# Interface mutations in a minibinder against a bacterial polymerase beta nucleotidyltransferase domain-containing protein

Target sequence: MKKPDINRLKDSLISRKEVVAAYVFGSYAAERLTSLSDMDIGILVDNNIAGRDYGRLKLDIMNGLIETFSFDRFDVVILNAAPPLLTHEIIKKGKLLFSRDERQRIGFTARETRHYLDTIHLRNVQDRVLHEKIRRRDFGYFKGSHKYSIEKIRKGSPDTPAVK

Starting binder (74 residues): SRERYVRLARRAVVRDIMYQITLFPTRREVRRYMRLHPEQIERLAELMVDIKQESPEYKALFREVMAAIARLAQ

This is the structural model for those sequences.
Amino acid sequence: MKKPDINRLKDSLISRKEVVAAYVFGSYAAERLTSLSDMDIGILVDNNIAGRDYGRLKLDIMNGLIETFSFDRFDVVILNAAPPLLTHEIIKKGKLLFSRDERQRIGFTARETRHYLDTIHLRNVQDRVLHEKIRRRDFGYFKGSHKYSIEKIRKGSPDTPAVK
Amino acid sequence: SRERYVRLARRAVVRDIMYQITLFPTRREVRRYMRLHPEQIERLAELMVDIKQESPEYKALFREVMAAIARLAQ
């Protein structure tokens, strides 16, 4: 299976009027892309699209990309409903493919920076607790620490879709 | 077709789960859960296809699945 050309990907996504901006992230953005790697795509949709429609929109975009490129390892994240930590990573370290409405994109970025900062505070508390548990569990034990850390981090992370 | 969309939704649901598990993002635990509880993953996928991802039902089930996977990762 052949990975899609980035310019053709941009053209396909920009043809969808509901898409305000699109990013590639993950292994592509880190230049680690291989034939077995996913194409990870972050999509910012227009503010007038209701949140209840995001799941179907994600599937429609995935389906359309698979048909257009004959490549089935696309993963699509709707940034409007993604966890703040993932959204921050995509905006900061991803590659912007295009923006149709820069005012919406800038407004979104500002709101997500605020969410990220709120989330970072909770995460720093969780990291401190994990670090203390590791220090108290000398030599050879992390099973309880891993369980505890998963619970703490999960509570601090917003819900976000991701597969593969 | 609906069958294709459900298949895509299963992939999307599994990816959503993996983004939430930052310390134990192992494909093995997710796959193990899917073998033990395929009906829960299928239900999440159906809810996503039926545009109910923002529903309390989806969110509650997703949280329950995440907790169960975390227990398997021990």
């Amino acid at each position: 299976m052949k990975k899609p050309d980035i310019n053709r990907l941009k053209d396909s996504l920009i043809s969808r009027k509901e898409v305000v901006a699109a990013y590639v992230f993950g292994s592509y953005a880190a230049e680690r892309l291989t034939s077995l790697s996913d194409m990870d795509i972050g999509i910012l949709v227009d503010n007038n699209i209701a949140g209840r429609d995001y799941g179907r929109l994600k599937l429609d975009i995935m389906n359309g990309l698979i048909e257009t490129f004959s490549f089935d390892r696309f993963d699509v994240v709707i940034l409007n409903a993604a966890p703040p930590l993932l959204t921050h990573e995509i905006i900061k370290k991803g590659k912007l493919l295009f923006s149709r409405d820069e005012r919406q994109r800038i407004g979104f970025t500002a709101r997500e920076t605020r969410h990220y900062l709120d989330t970072i505070h909770l995460r720093n508390v969780q990291d401190r607790v994990l670090h203390e548990k590791i220090r108290r569990r000398d030599f050879g034990y992390f099973k309880g620490s891993h369980k505890y850390s998963i619970e703490k981090i999960r509570k601090g992370s917003p819900d976000t879709p991701a597969v593969k | 077709s609906r069958e294709r969309y459900v298949r895509l939704a299963r992939r999307a649901v599994v990816r959503d789960i993996m983004y939430q598990i930052t310390l134990f993002p192992t494909r093995r635990e997710v796959r193990r859960y899917m073998r033990l509880h395929p009906e829960q993953i299928e239900r999440l996928a159906e809810l996503m296809v039926d545009i109910k991802q923002e529903s309390p039902e989806y969110k509650a089930l997703f949280r329950e699945v995440m907790a169960a996977i975390a227990r398997l990762a021990q």

The site comprised a target helix bearing Gly55, Arg56, Leu59 and Asn63, an acidic cluster of Asp38, Asp40 and Asp75, and a hydrophobic patch around Leu86. Binder helix 1 reached all three, while helix 3 and the following loop lay against the target helix.

All structures and binding effects described here were inferred by computation, not observed. Each candidate carried binder mutations and was compared with the baseline, the best design up to that point.

## The acidic cluster and binder helices

With Arg10Val, Arg15Ile and Gln53Phe made together, binding was predicted to be far poorer. No reliable pose emerged. Binder Arg15 had formed salt bridges to the acidic cluster, Gln53 had hydrogen-bonded to the target Gly55 backbone, and Arg10 had no stable partner. Losing the charge at position 15 was a plausible cause, though not isolated.

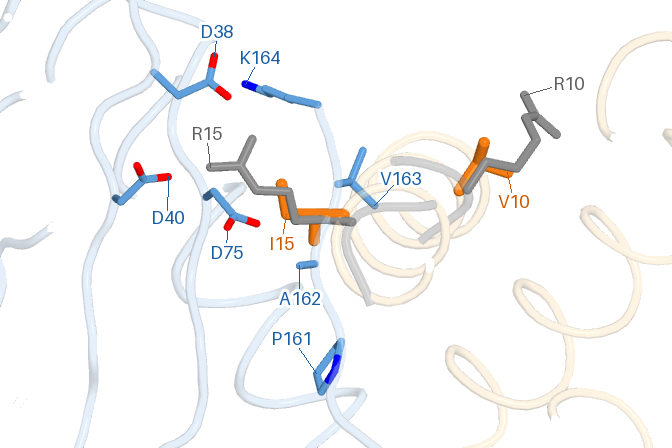
Arg15Ile and Arg10Val overlaid on the earlier pose near target Asp38, Asp40 and Asp75, with old side chains gray, new ones orange and target residues blue. Dashes in these pictures mark polar contacts in a single prediction; only those that persist from model to model count as bonds in the text.

Tyr5Asn, Tyr19Phe, Glu54Thr and Ala70Tyr were expected to lower affinity sharply, and the binder could not be placed with confidence. Tyr5 had rested against the target helix and hydrogen-bonded to its Asp60. The other three had touched target Leu86, Gly51/Arg52 and Ile150, respectively. Asparagine may have been too small to replace the Tyr5 ring.

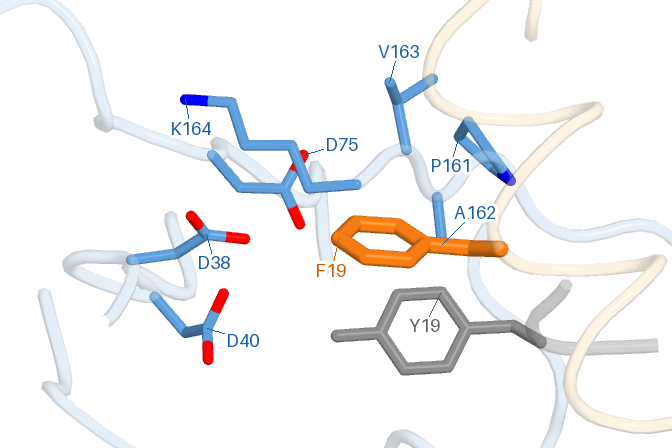
Tyr19Phe overlaid on the earlier pose, with target Asp38, Asp40 and Asp75.

The predicted effect of Arg27Val was much weaker binding, with no dependable pose. Arg27, in binder helix 2, had made no persistent target contact, so the contacts did not explain the loss.

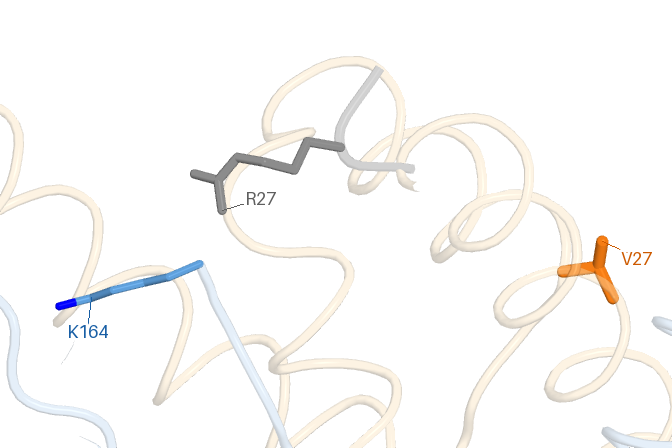
Arg27Val overlaid on the earlier pose, with target Lys164.

## The target helix and neighbouring patches

The Ile51Asn candidate was predicted to bind more tightly than the baseline and replaced it. Isoleucine in this loop had only packed against target Arg56. Asparagine kept that contact and added hydrogen bonds to target Asp53 and the Arg52 backbone, suggesting that an amide suited this polar surface. The pose shifted, and binder Thr22 gained a backbone hydrogen bond to target Arg123.

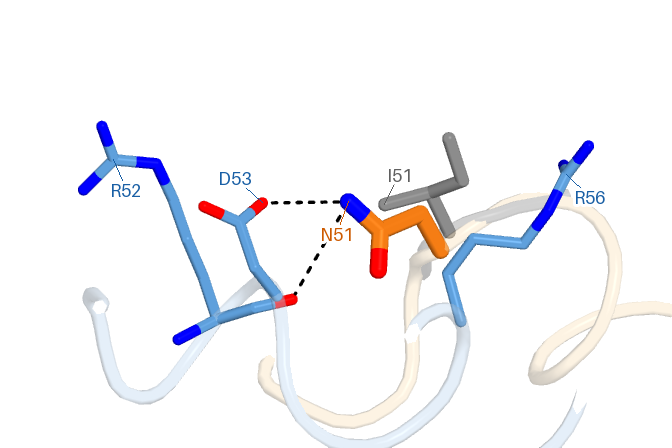
Ile51Asn with target Arg52, Asp53 and Arg56, the old binder overlaid on the new pose.

With Arg15Lys, Thr22His and Arg71Glu in place, the modelled binder appeared to outbind the baseline, and all three were carried forward. In a shifted pose, Lys15 bridged target Asp38 and Asp75 but not Asp40. Position 22 exchanged its bond to target Arg123 for packing against Leu85, while position 71 remained without a stable partner. No single mutation could be credited.

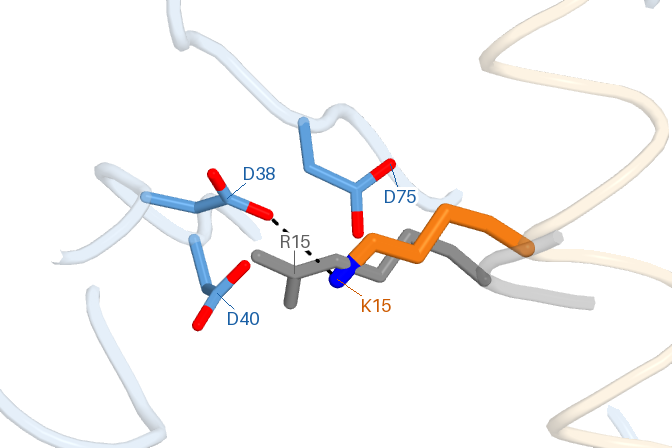
Arg15Lys with target Asp38, Asp40 and Asp75.

By the model's reckoning, the Tyr5Glu, Asp16Leu, Leu23Ile and Glu54Met candidate was a far weaker binder, with no reliable pose. Tyr5Glu risked repulsion from target Asp60, and Asp16Leu removed the salt-bridge partner of target Lys58; either could have contributed. Binder Glu54 had touched target Arg52, whereas binder Leu23 had no lasting contact.

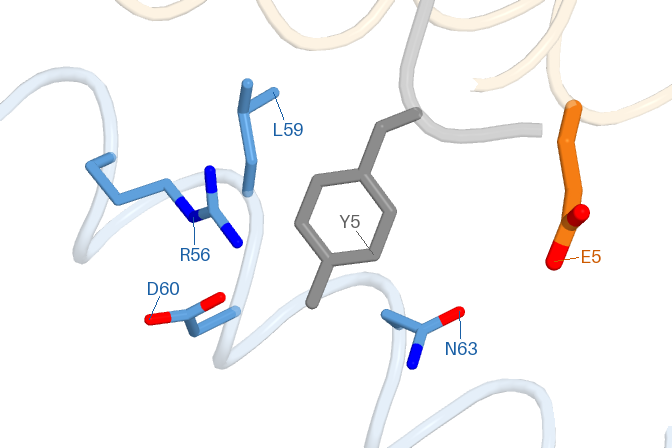
Tyr5Glu overlaid on the earlier pose, with target Arg56, Leu59, Asp60 and Asn63.

When Val49Leu was made alone, binding was predicted to be far poorer. The valine backbone in helix 3 had hydrogen-bonded to target Arg56, but leucine only grazed Arg56 and Leu59. The larger side chain may have fitted badly in these surroundings, although binder Lys15 gained a salt bridge to target Asp40 as the pose moved.

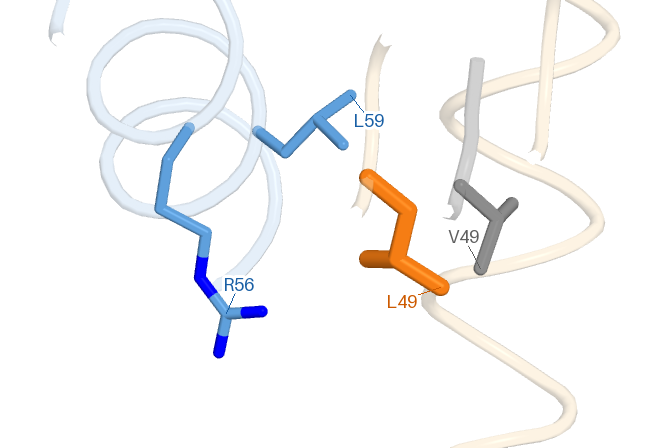
Val49Leu with target Arg56 and Leu59.

Gln53Tyr was expected to leave affinity roughly intact and was not retained. Ring packing against target Tyr54 and Gly55 replaced the hydrogen bond to the Gly55 backbone. The repositioned binder gained a bridge to target Asp40 but lost the Val49 bond to target Arg56 and the Glu54 contact with target Arg52, so gains and losses may have cancelled.

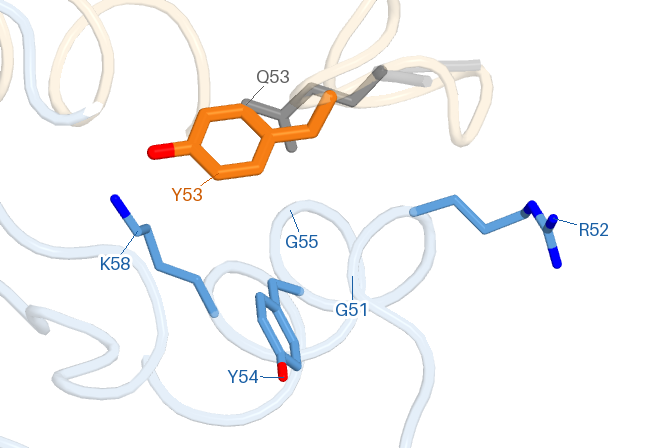
Gln53Tyr with target Arg52, Tyr54, Gly55 and Lys58.

The computed effect of Thr26Val was much weaker binding. Neither residue at this loop position held a target contact. The pose changed and binder Lys15 reached target Asp40, but the contacts left the result unexplained.

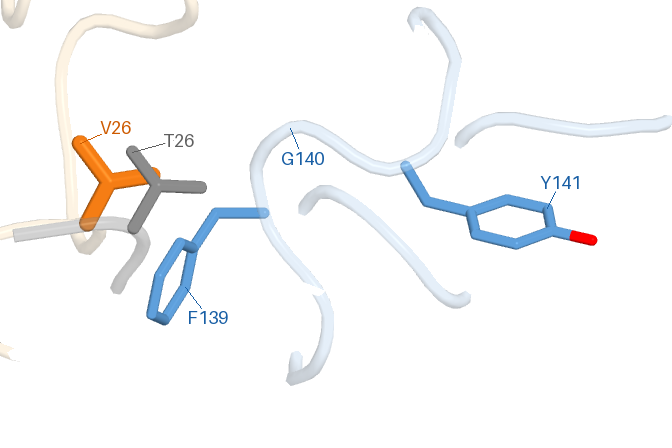
Thr26Val with target Phe139, Gly140 and Tyr141.

The Glu39Gly, Val49Leu and Gln53Thr candidate was predicted to bind more loosely than the baseline. Leu49 packed against target Leu59 and Thr53 merely brushed target Gly55, so both positions lost their hydrogen bonds, a possible cause. Position 39 stayed off the interface. In the altered pose, target Asp75 gained a salt bridge from binder Arg11 but lost a hydrogen bond from binder Tyr19.

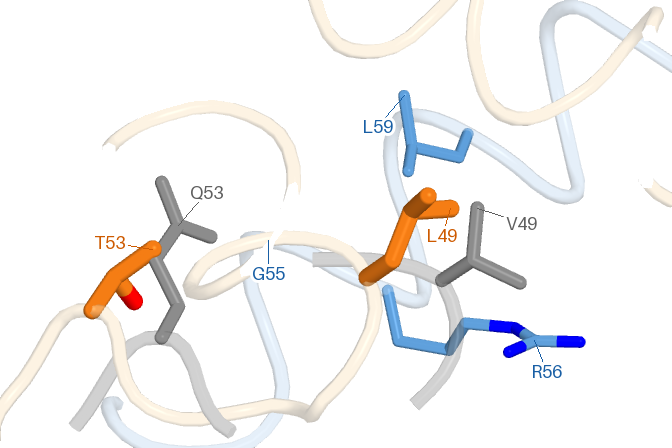
Val49Leu and Gln53Thr with target Gly55, Arg56 and Leu59.

## The hydrophobic patch and interface rim

With Tyr19Lys in place, the modelled binder appeared to underperform the baseline. Lysine preserved packing against target Val77 and Leu86 and turned the hydrogen bond to target Asp75 into a salt bridge, while the pose shifted to pack binder Arg4 against target Asn63. The new ion pair may not have repaid the cost of placing a charge beside hydrophobic residues.

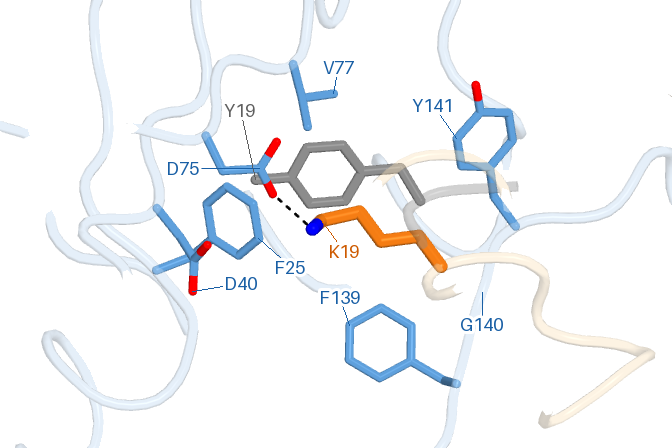
Tyr19Lys with target Phe25, Asp40, Asp75 and Val77.

By the model's reckoning, the Arg4Asn, His22Gly, Thr26Pro and Met48Ala candidate bound about as well as the baseline, which was kept. Position 4 lost its polar contacts with target Asn63 and Glu67, position 22 left target Leu85, and position 48 retained only a slight touch on target Leu59. In the shifted pose, new contacts from binder Phe24 to target Leu86 and Glu89, and from binder Lys15 to target Asp40, may have compensated.

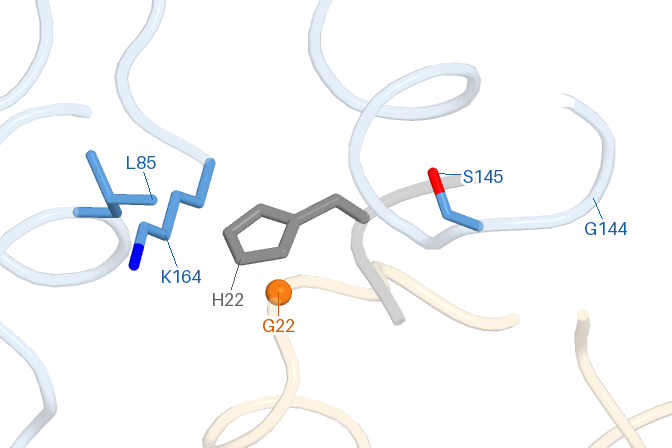
His22Gly with target Leu85, Gly144, Ser145 and Lys164.

When Arg4Asn, His22Gly, Asn51Ser and Met66Ala were combined, binding was predicted to be far poorer, and no trustworthy pose resulted. The first two had just been tolerated in other company. Serine may have failed to reproduce the Asn51 contacts with target Asp53 and Arg56, but its effect was not isolated. Binder Met66 had lain off the interface.

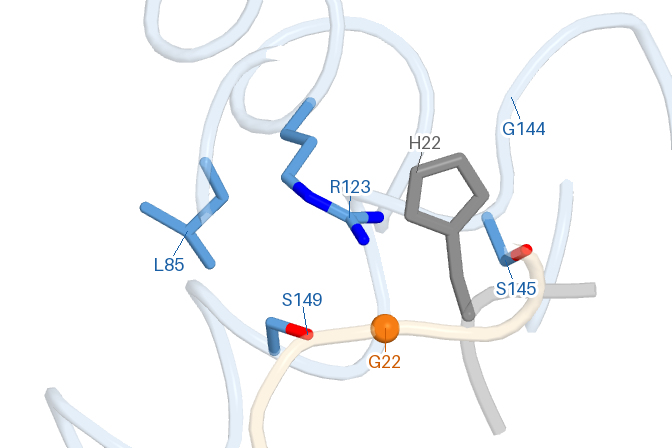
His22Gly with target Leu85, Arg123 and Ser149.

## Target Leu59 and the aspartates

Ala9Gly, Phe24Pro, Val49Leu and Met66Ala were expected to raise affinity greatly, and all entered the baseline. Leu49 now packed against target Arg56 and Leu59, while Gly9 largely withdrew from Leu59. Because Val49Leu alone had been unfavorable, its fit apparently depended on context, perhaps on room freed at position 9. Positions 24 and 66 had no stable target contacts before or after.

In the new pose, binder Lys15 bridged the whole acidic cluster, and binder Arg27 hydrogen-bonded to the target Leu36 backbone despite the like charge of target Arg73 nearby. Binder Tyr19 lost its contacts with target Asp75 and Val77.

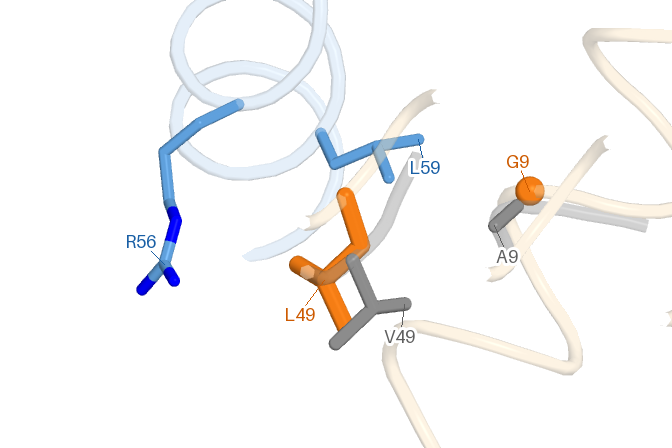
Val49Leu and Ala9Gly with target Arg56 and Leu59.

For Arg11Lys, Tyr19Phe, His22Thr and Arg27Gly together, the predicted effect was much weaker binding. Lys11 kept bonds to target Phe74 and Asp75 but lost the Asp72 backbone, perhaps for want of arginine's branched donor group. Thr22 scarcely reached target Arg123 and left Leu85, and Gly27 gave up target Leu36, Asp38 and Arg73. Binder Glu54 also left target Arg52 as the pose moved. These losses presumably outweighed the added Phe19 packing against target Phe25 and Val77.

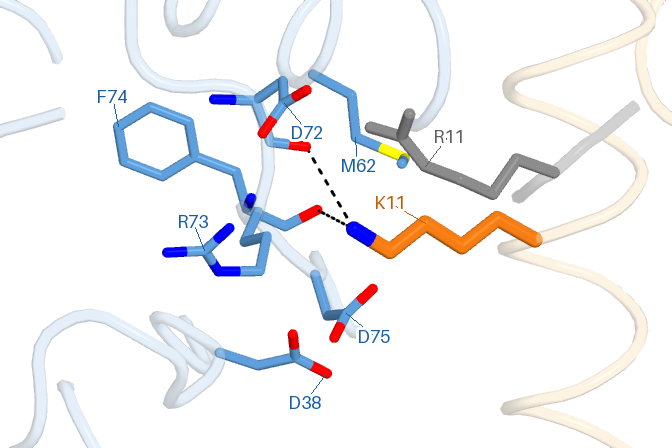
Arg11Lys with target Asp72, Arg73, Phe74 and Asp75.

The Lys15Arg, His22Gly, Met48Phe and Asn51Gly candidate was predicted to be on par with the baseline and was not adopted. Arg15 kept the same salt bridges. Gly22 lost target Leu85 and Arg123, and Gly51 lost its bonds to the target Gly55 and Arg56 backbone. The pose change also cost binder Arg27 and Gln53 their hydrogen bonds and binder Glu54 its packing. Phe48 added packing against target Lys58, possibly offsetting some of this, but the contacts did not fully explain the tie.

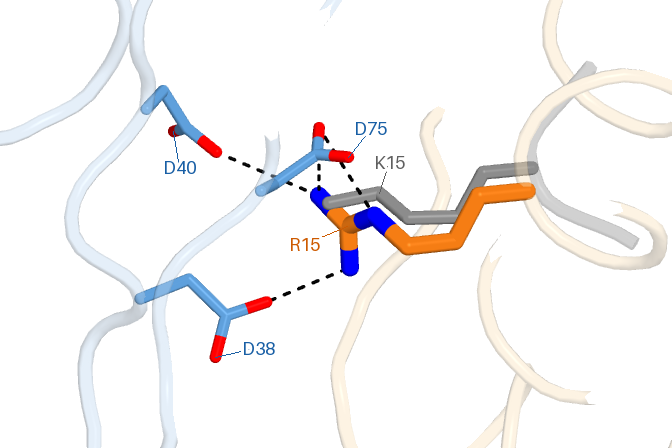
Lys15Arg with target Asp38, Asp40 and Asp75.

## The whole interface

The best design carried Ala9Gly, Arg15Lys, Thr22His, Phe24Pro, Val49Leu, Ile51Asn, Met66Ala and Arg71Glu, and was predicted to bind far better than the starting binder.

Final sequence: SRERYVRLGRRAVVKDIMYQIHLPPTRREVRRYMRLHPEQIERLAELMLDNKQESPEYKALFREVAAAIAELAQ

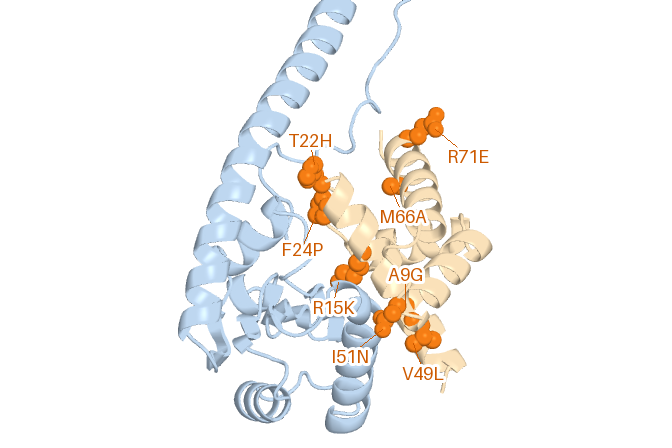
The final complex, with the target pale blue, the binder pale orange and side chains differing from the start as orange spheres.

Around the acidic cluster, the predictions favored positive binder side chains: lysine or arginine at 15, with Arg11 and Arg27 also bonding to the target backbone. Along the target helix, they favored a binder with Tyr5, Leu8 and Met48 for packing, Asp16 opposite target Lys58, and polar asparagine over isoleucine at 51, the only gain isolated to one mutation. At the hydrophobic patch, tyrosine was preferred to lysine at binder position 19.

The predictions argued against valine at binder positions 26 and 27, even when these lacked target contacts, and against combinations that removed the Tyr5 ring or the charge at 15 or 16. Leucine at 49 was favored only when accompanied by Ala9Gly, Phe24Pro and Met66Ala.